# Nanobody substitutions against a Shewanella STAS domain-containing protein

The target was a STAS domain-containing protein from Shewanella.

Target sequence: MTQSPIRLASELTIRNIQQVHHDIAEQLTASDTLCIDASQLTRVDTSGAQLLYFLHHYCQTHHHAIEWTPPAEEVEHTLAELGLDATQIFALAQERIQE

Starting nanobody, numbered sequentially along the chain: EVQLLESGGGEVQPGGSLRLSCAASGFTFSDVIMSWYRQAPGKQREWVSVIFAGDITFYAESVKGRFTISRDNAKNTLYLQMSSLRAEDTAVYYCTSQIPSPLLPGSWTDYWGQGTLVTVKP

The two are predicted to dock like this:
């Protein structure tokens, strides 16, 4: 492993979003792949959800690779309540909608 | 129908200032992600700035301290105040938004404006 993943704390909210963004910006400068370990994450607010989706959008637009360790299921539920599909953000292989 | 329309581009001298506007329609403006991107001739599109719910803002390192993103939710308008402009800032500037998709529940759709040209001339 050439780059340590960014390990998210148990929450991603307005209280810590600035530091999380800073850590991500540093890794984007240092590596071709952004690695984020969200396995300990259990709580997001609206700003946290927006950061997660913005990173997805940013990496697609800049063709930057991103690898996730996905969060607990309760985060996926919270994202769904905000209108976000966690499978899209975390690149989960959810193939439930097949003919 | 969602529409984003940029304006305020033009020709300026180095060190000059411009204010870009992005008029949005077809959705509720507050609490969505709004961003500015730019594309210089012959280069790939690059992120400039983003504003989240609660007016949390982030900037690309190349523009930090010189550009300010803001929005007026009552007018459904996003702004980019640019100052201390340099030749490297010459680009077409695009407004973007990510809003919930009516066609694919649980996902957001990316919308892009047509762009406004900023030229910084010696």
């Amino acid at each position: 492993m050439t780059q340590s993943p960014i390990r998210l704390a148990s929450e991603l909210t307005i209280r810590n979003i600035q530091q999380v963004h800073h850590d991500i910006a540093e890794q984007l400068t240092a590596s071709d792949t952004l690695c984020i370990d969200a396995s300990q994450l259990t709580r997001v607010d609206t700003s946290g959800a927006q950061l997660l989706y913005f990173l997805h959008h940013y990496c697609q637009t800049h063709h930057h690779a991103i690898e996730w360790t996905p969060p607990a299921e309760e985060v996926e539920h919270t994202l769904a309540e905000l209108g976000l599909d966690a499978t899209q953000i975390f690149a989960l292989a959810q193939e439930r909608i097949q003919e | 129908e969602v529409q984003l329309l940029e304006s305020g581009g033009g020709e300026v001298q180095p060190g000059g200032s411009l204010r870009l506007s992005c008029a949005a329609s077809g959705f509720t403006f507050s609490d969505v992600i709004m961003s500015w991107y730019r594309q210089a001739p012959g280069k790939q599109r690059e992120w400039v700035s983003v504003i989240f719910a609660g007016d949390i803002t982030f900037y690309a390192e190349s523009v930090k301290g010189r550009f300010t993103i803001s929005r007026d939710n009552a007018k459904n308008t996003l702004y980019l105040q640019m100052s201390s402009l340099r030749a490297e800032d010459t680009a077409v500037y695009y407004c973007t938004s990510q809003i919930p998709s009516p066609l694919l529940p649980g996902s957001w759709t990316d919308y892009w404006g047509q762009g406004t040209l900023v030229t910084v001339k010696p």

All structures and outcomes here came from computational prediction, not from an assay.

## Mutant 1

The pair p.Phe58Thr/p.Trp108Tyr was expected to reduce affinity sharply, so the starting nanobody remained the working design. In CDR2, Phe58 had rested against target Gln18 and His21. In CDR3, Trp108 had lain against target Gln50, Tyr53 and Leu84 and hydrogen-bonded to the Gly83 backbone. With both side chains smaller, the binder could not be placed reliably, perhaps because it buried too little surface.

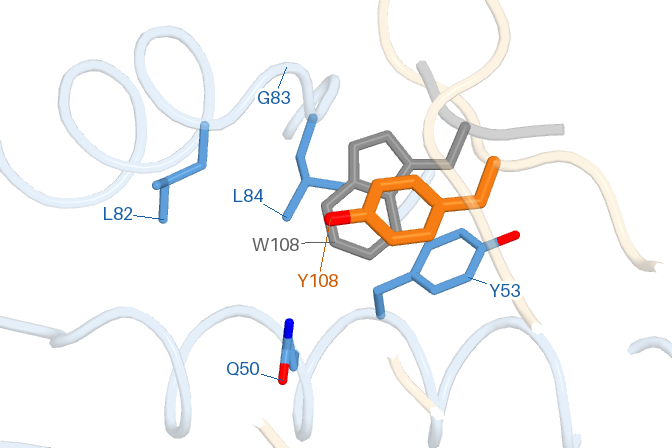
The p.Trp108Tyr site, with the old side chain gray, the new one orange, and target Gln50, Tyr53, Leu82, Gly83 and Leu84 blue. These views use one predicted model apiece and draw its polar contacts as dashes; the description keeps to bonds found in a majority of the models.

## Mutant 2

Predicted affinity hardly moved with p.Ala53Tyr/p.Gln98Tyr, which was not kept. The binder's new Tyr53 retained a backbone hydrogen bond to target Gln50 and reached Thr46. Binder Tyr98 still touched target Tyr53 and His57 but lacked the glutamine's hydrogen bond to His57, and framework Tyr37 also parted from that histidine. The gains and losses may have cancelled.

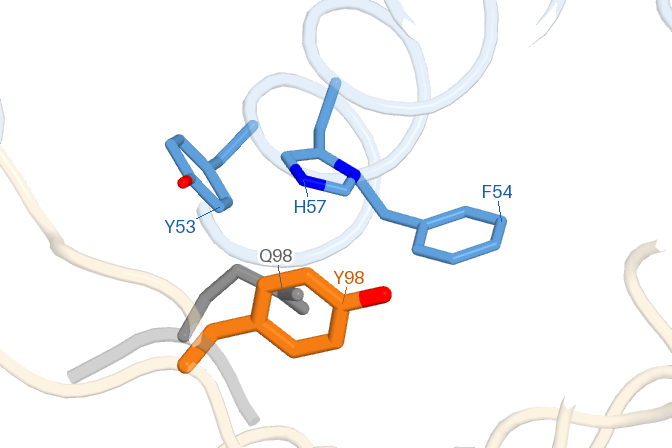
Substitution p.Gln98Tyr beside target Tyr53, Phe54 and His57.

## Mutant 3

Together, p.Ile33Trp/p.Ser107Asp were predicted to destabilize the complex and were dropped. In CDR1, Trp33 added target Tyr53 to the isoleucine's contact with Gln50. However, binder Asp107 lost the serine's backbone hydrogen bond to target Gly83, Trp108 lost its own bond to that glycine, and Tyr37 left target His57. A looser CDR3 may have outweighed the extra packing.

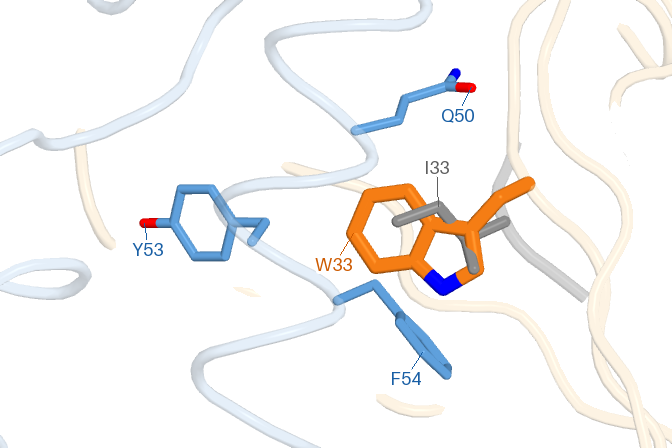
Substitution p.Ile33Trp with target Gln50, Tyr53 and Phe54.

## Mutant 4

With p.Ile56Phe/p.Gln98Leu, predicted affinity fell and the working design stood. The larger Phe56 in CDR2 kept target Ile14 and Ile17 and added Gln18. Binder Leu98, lacking the glutamine's amide, touched target Tyr53 but no longer His57. Binder Tyr37 also stopped packing against that histidine, and Ser107 lost its backbone bond to target Gly83.

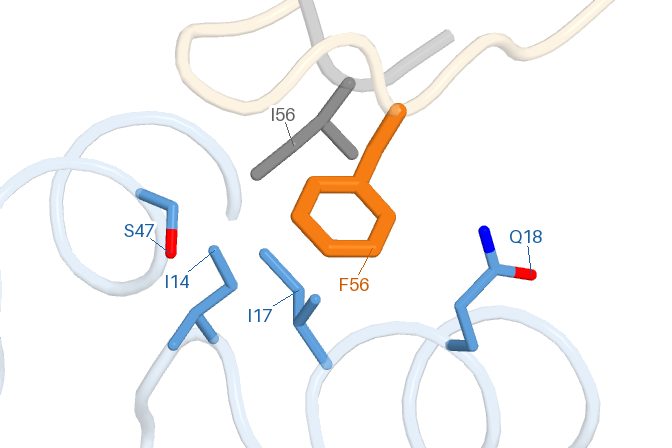
Substitution p.Ile56Phe among target Ile14, Ile17, Gln18 and Ser47.

## Mutant 5

The combination p.Ile33Asn/p.Trp108Gln was predicted to destabilize the complex severely and was discarded. Binder Ile33 and Trp108 had both leaned on target Gln50, and the tryptophan also covered target Tyr53 and Leu84. Two polar amides probably made poor replacements for that nonpolar bulk, although no dependable binding geometry emerged to confirm this.

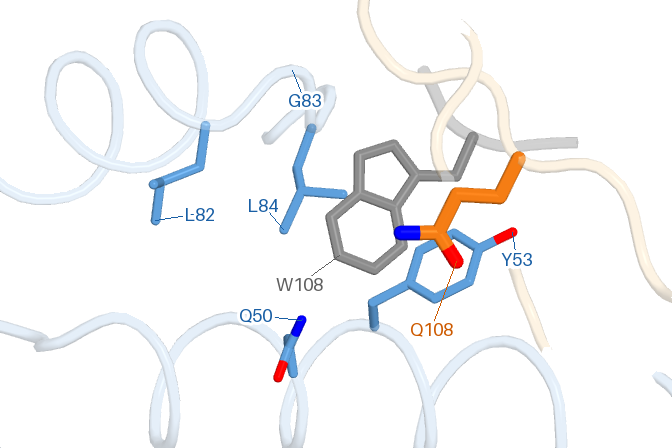
Substitution p.Trp108Gln near target Gln50, Tyr53, Gly83 and Leu84.

## Mutant 6

Predicted affinity fell steeply for p.Phe58Asn/p.Gly106His, and neither substitution was retained. The binder gave up the ring beside target Gln18 and His21, along with a CDR3 glycine whose backbone had bonded to that of target Asp85. Glycine allows turns that other residues strain to make, so loop shape may also have suffered, but the mutant's position was too uncertain to tell.

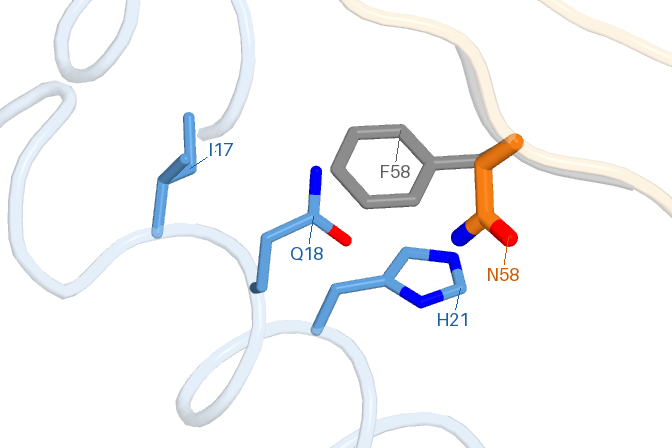
Substitution p.Phe58Asn, overlaid on the working design's pose, with target Ile17, Gln18 and His21.

## Mutant 7

A large loss of affinity was predicted for p.Val50Met/p.Phe58Leu, which was set aside. In CDR2, Val50 had touched target Phe54, while Phe58 met target Gln18 and His21. Both replacements were hydrophobic, yet no convincing complex was obtained, suggesting that shape mattered at one or both sites.

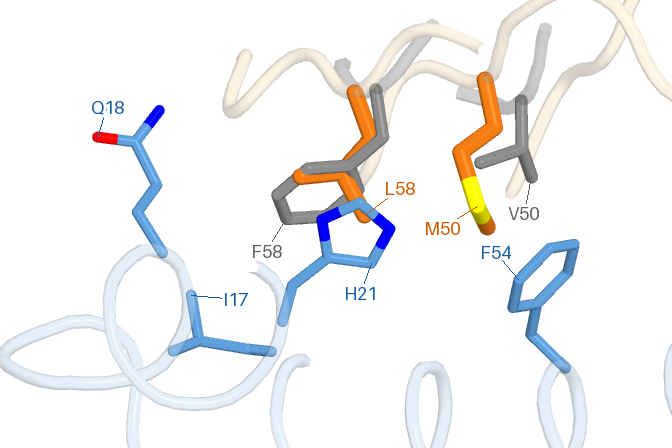
Substitutions p.Val50Met/p.Phe58Leu with target Ile17, Gln18, His21 and Phe54.

## Mutant 8

Introducing p.Ile56Gln/p.Phe58His was expected to reduce affinity greatly, so the working design was unchanged. Binder Ile56 had covered target Ile14 and Ile17, near the Gln18 and His21 patch used by binder Phe58. More polar side chains plausibly suited this partly hydrophobic surface less well, though their contacts could not be assigned.

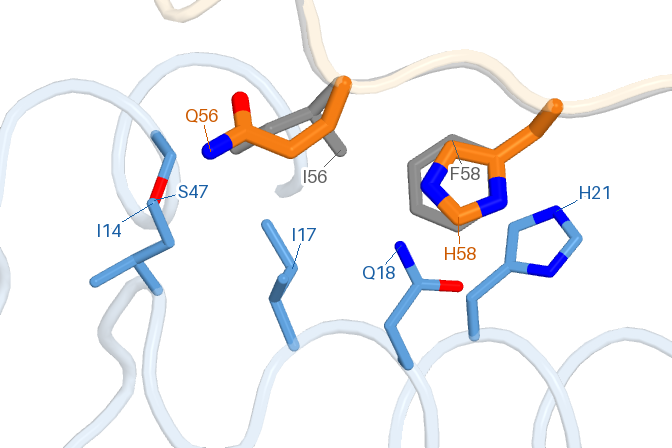
Substitutions p.Ile56Gln/p.Phe58His, superimposed on the working design's pose, near target Ile14, Ile17, Gln18 and His21.

## Mutant 9

Predicted affinity declined with p.Asp31Glu/p.Phe58Ala, which was not adopted. In CDR1, Glu31 preserved the backbone hydrogen bond to target Gln50. Binder Ala58 touched target His21 but fell short of Gln18, and binder Tyr37 lost its bond to target His57. Since a defined complex survived without the ring, the partner substitutions may have contributed to the steeper losses in earlier Phe58 mutants.

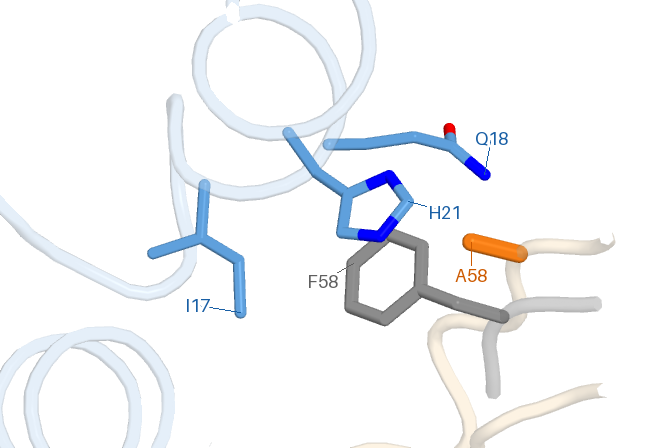
Substitution p.Phe58Ala facing target Ile17, Gln18 and His21.

## Mutant 10

The pair p.Ile33Lys/p.Gly106His was predicted to be strongly destabilizing and went no further. It put a charge where binder Ile33 had packed against target Gln50, and again replaced the glycine bonded to target Asp85. Either burying a lysine or restricting the loop could have been costly, and there was no trustworthy placement to separate the two.

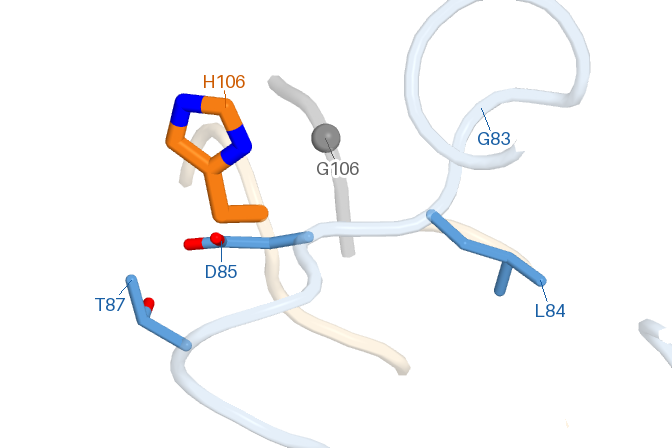
Substitution p.Gly106His, laid onto the working design's pose, beside target Gly83, Leu84, Asp85 and Thr87.

## Mutant 11

With p.Phe52Leu/p.Ser107Lys, predicted affinity rose, and this mutant became the working design. In CDR2, Phe52 had contacted target Ile17, Gln50, Leu51 and Phe54, of which the leucine kept Gln50 and Leu51. Binder Lys107 only grazed target Gly83, where the serine had made a backbone hydrogen bond.

The gains appeared nearby. Binder Ala53 met target Ser47, and binder Ile56 traded target Ile14 for Gln18 and His21, while framework Tyr37 let go of target His57. A smaller residue at 52 may have let CDR2 settle closer to the target's helices, but neither substitution was tested alone.

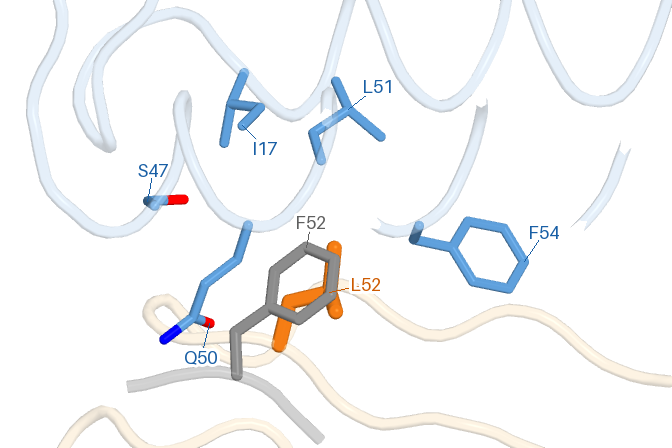
Substitution p.Phe52Leu among target Ile17, Ser47, Gln50, Leu51 and Phe54.

## Mutant 12

Adding p.Phe58Met/p.Gly106Leu was expected to reduce affinity heavily, and both were rejected. By now, binder Phe58 sat against target His21, Ile24, Leu51 and Phe54; methionine gained Ile17 but lost Ile24 and Phe54. Binder Leu106 touched target Ala80 and Asp85, and the backbone bond at this position moved from target Gly83 to Asp85. The whole binder shifted, with its Ile56 and Thr57 both leaving target His21, which suggested that the new CDR2 fit had been disturbed.

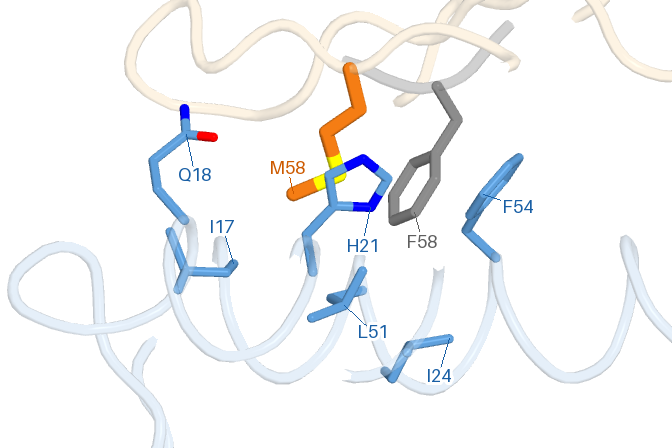
Substitution p.Phe58Met with target Ile17, His21, Ile24, Leu51 and Phe54.

## Mutant 13

The pair p.Ile56Leu/p.Gln98Glu was expected to enhance affinity and was carried into the working design. Binder Leu56 held target Ile17 and His21 while releasing Gln18. Binder Glu98 kept the glutamine's packing against target Tyr53 and added a hydrogen bond, plausibly because a carboxylate is a good acceptor for a tyrosine hydroxyl. Framework Lys64 gained a bond to target Thr29, and binder Trp108 lost some contact with target Gly83. Each substitution's share of the gain remained unknown.

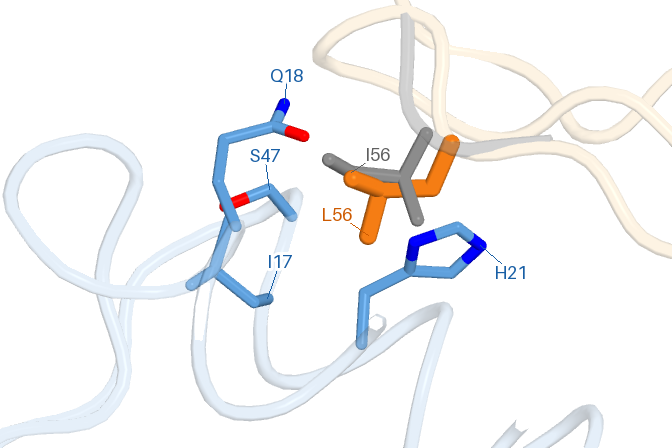
Substitution p.Ile56Leu beside target Ile17, Gln18, His21 and Ser47.

## Mutant 14

Predicted affinity dropped with p.Asp31Leu/p.Pro105Arg, which was left out. Binder Leu31 kept the backbone bond to target Gln50, and Arg105 in CDR3 touched target Ala80 as the proline had. These unchanged contacts did not explain the loss.

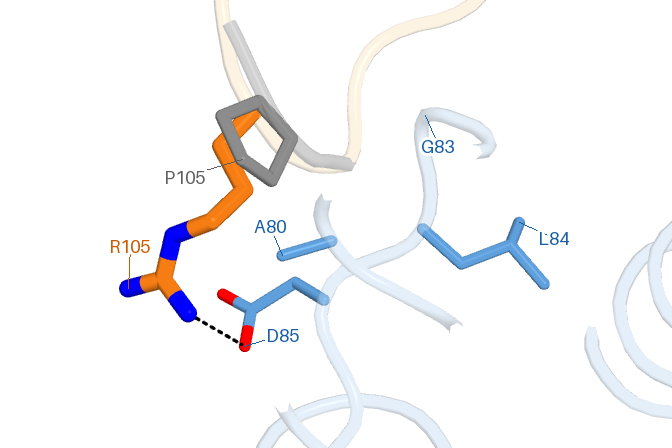
Substitution p.Pro105Arg near target Ala80, Gly83, Leu84 and Asp85.

## Mutant 15

Combining p.Asp31Asn/p.Val32Arg was predicted to destabilize the complex greatly, and the working design stayed. Locally little changed: binder Asn31 kept the backbone bond to target Gln50, which Arg32, like the valine, only brushed. Elsewhere binder Ala53 gained target Thr46, but binder Phe58, Pro105 and Gly106 lost contacts with target Ala25, Ala80 and Gly83, respectively. A change in CDR1 may therefore have affected how the other loops sat.

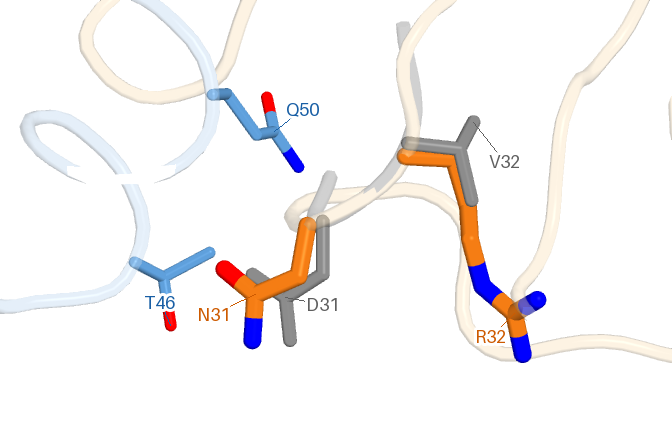
Substitutions p.Asp31Asn/p.Val32Arg next to target Thr46 and Gln50.

## Mutant 16

Lower affinity was predicted for p.Val32Arg/p.Pro105Leu, so it was not kept. Binder Leu105 extended the proline's contact with target Ala80 to Gly83, Leu84 and Asp85, while binder Arg32 again scarcely reached target Gln50. The contacts showed no obvious penalty, although a long, charged side chain might have unsettled CDR1 itself.

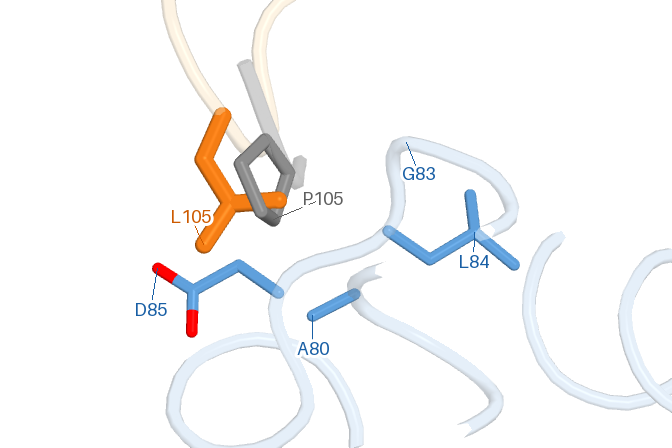
Substitution p.Pro105Leu with target Ala80, Gly83, Leu84 and Asp85.

## Mutant 17

The combination p.Asp31Asn/p.Pro105Leu left predicted affinity essentially unchanged and was not adopted. Binder Asn31 maintained the backbone bond to target Gln50, and binder Leu105 added target Leu84 and Asp85 to Ala80. Each had fared worse when paired with p.Val32Arg, making the arginine the likely liability in mutants 15 and 16.

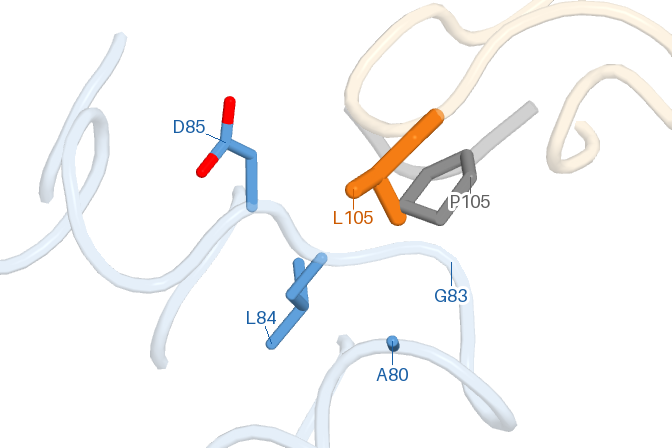
Substitution p.Pro105Leu in this mutant, alongside target Ala80, Gly83, Leu84 and Asp85.

## Mutant 18

Predicted affinity fell sharply with p.Asp31Asn/p.Ile33Leu, which was discarded. Both binder positions stayed in contact with target Gln50, but Leu33 lost the isoleucine's packing against target Tyr53. In CDR2, Leu52, Gly54 and Phe58 lost the contacts they had by then formed with target Phe54, Gln18 and Ile24, respectively. As Asn31 had been tolerated in mutant 17, the altered branching at position 33 seemed the likelier cause.

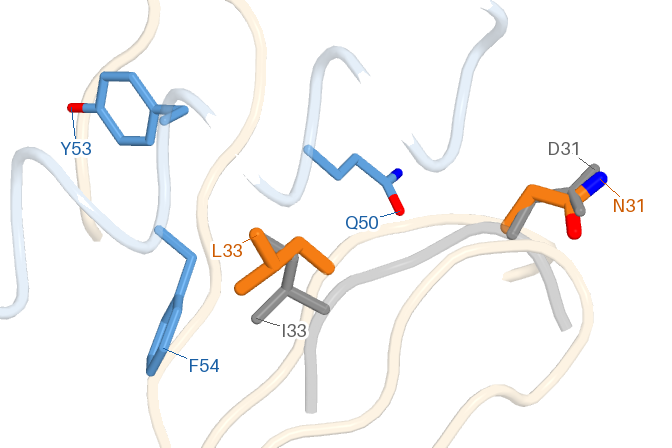
Substitutions p.Asp31Asn/p.Ile33Leu near target Gln50, Tyr53 and Phe54.

## Mutant 19

The pair p.Ile33Met/p.Phe58Tyr was expected to reduce affinity greatly and was not retained. Binder Met33 added target Phe54 to Gln50 and Tyr53. Binder Tyr58 hydrogen-bonded to target His21 but lost Ile24, Ala25 and Leu28, perhaps because its hydroxyl suited that nonpolar patch poorly. The bonds from binder Thr57 to target His21 and from binder Lys64 to target Thr29 also disappeared.

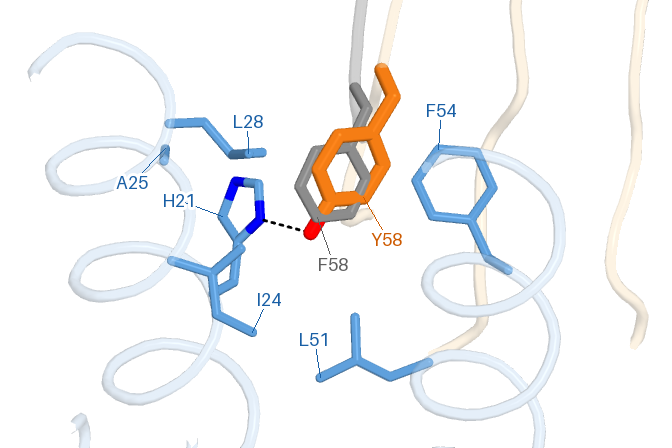
Substitution p.Phe58Tyr among target His21, Ile24, Ala25, Leu28, Leu51 and Phe54.

## The final design and what the predictions favored

The best design was mutant 13, carrying p.Phe52Leu/p.Ile56Leu/p.Gln98Glu/p.Ser107Lys. Its predicted affinity was far above that of the starting nanobody, and its interface was modelled with confidence.

Final sequence: EVQLLESGGGEVQPGGSLRLSCAASGFTFSDVIMSWYRQAPGKQREWVSVILAGDLTFYAESVKGRFTISRDNAKNTLYLQMSSLRAEDTAVYYCTSEIPSPLLPGKWTDYWGQGTLVTVKP

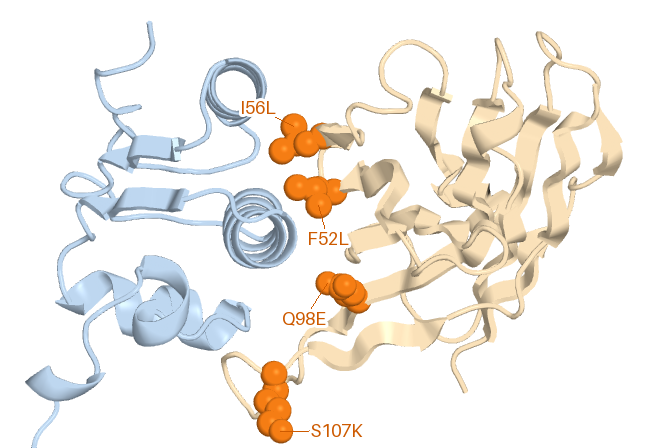
The whole final complex, with the target pale blue, the binder pale orange and the side chains that differ from the start as orange spheres.

The predictions favored a binder with two aromatic anchors: Phe58 against target His21, Ile24, Ala25, Leu28, Leu51 and Phe54, and Trp108 against target Gln50, Tyr53 and Leu84, with a hydrogen bond to Gly83. Between them, they favored medium-sized aliphatic residues, namely Ile33, Val50, Leu52 and Leu56, together with a hydrogen-bond acceptor, Glu98, facing target Tyr53. Framework Trp47 covered target Phe54 and Tyr58, and backbone hydrogen bonds from binder positions 31, 53, 54, 57 and 106 supported the fit.

The predictions argued against replacing binder Ile33, Phe58, Gly106 or Trp108, and against arginine at 32. Every mutant with such a change fared worse, although substitutions always came in pairs, so individual preferences remained inferences. Overall, a close match in shape was favored over added bulk, which often made new contacts without improving predicted affinity.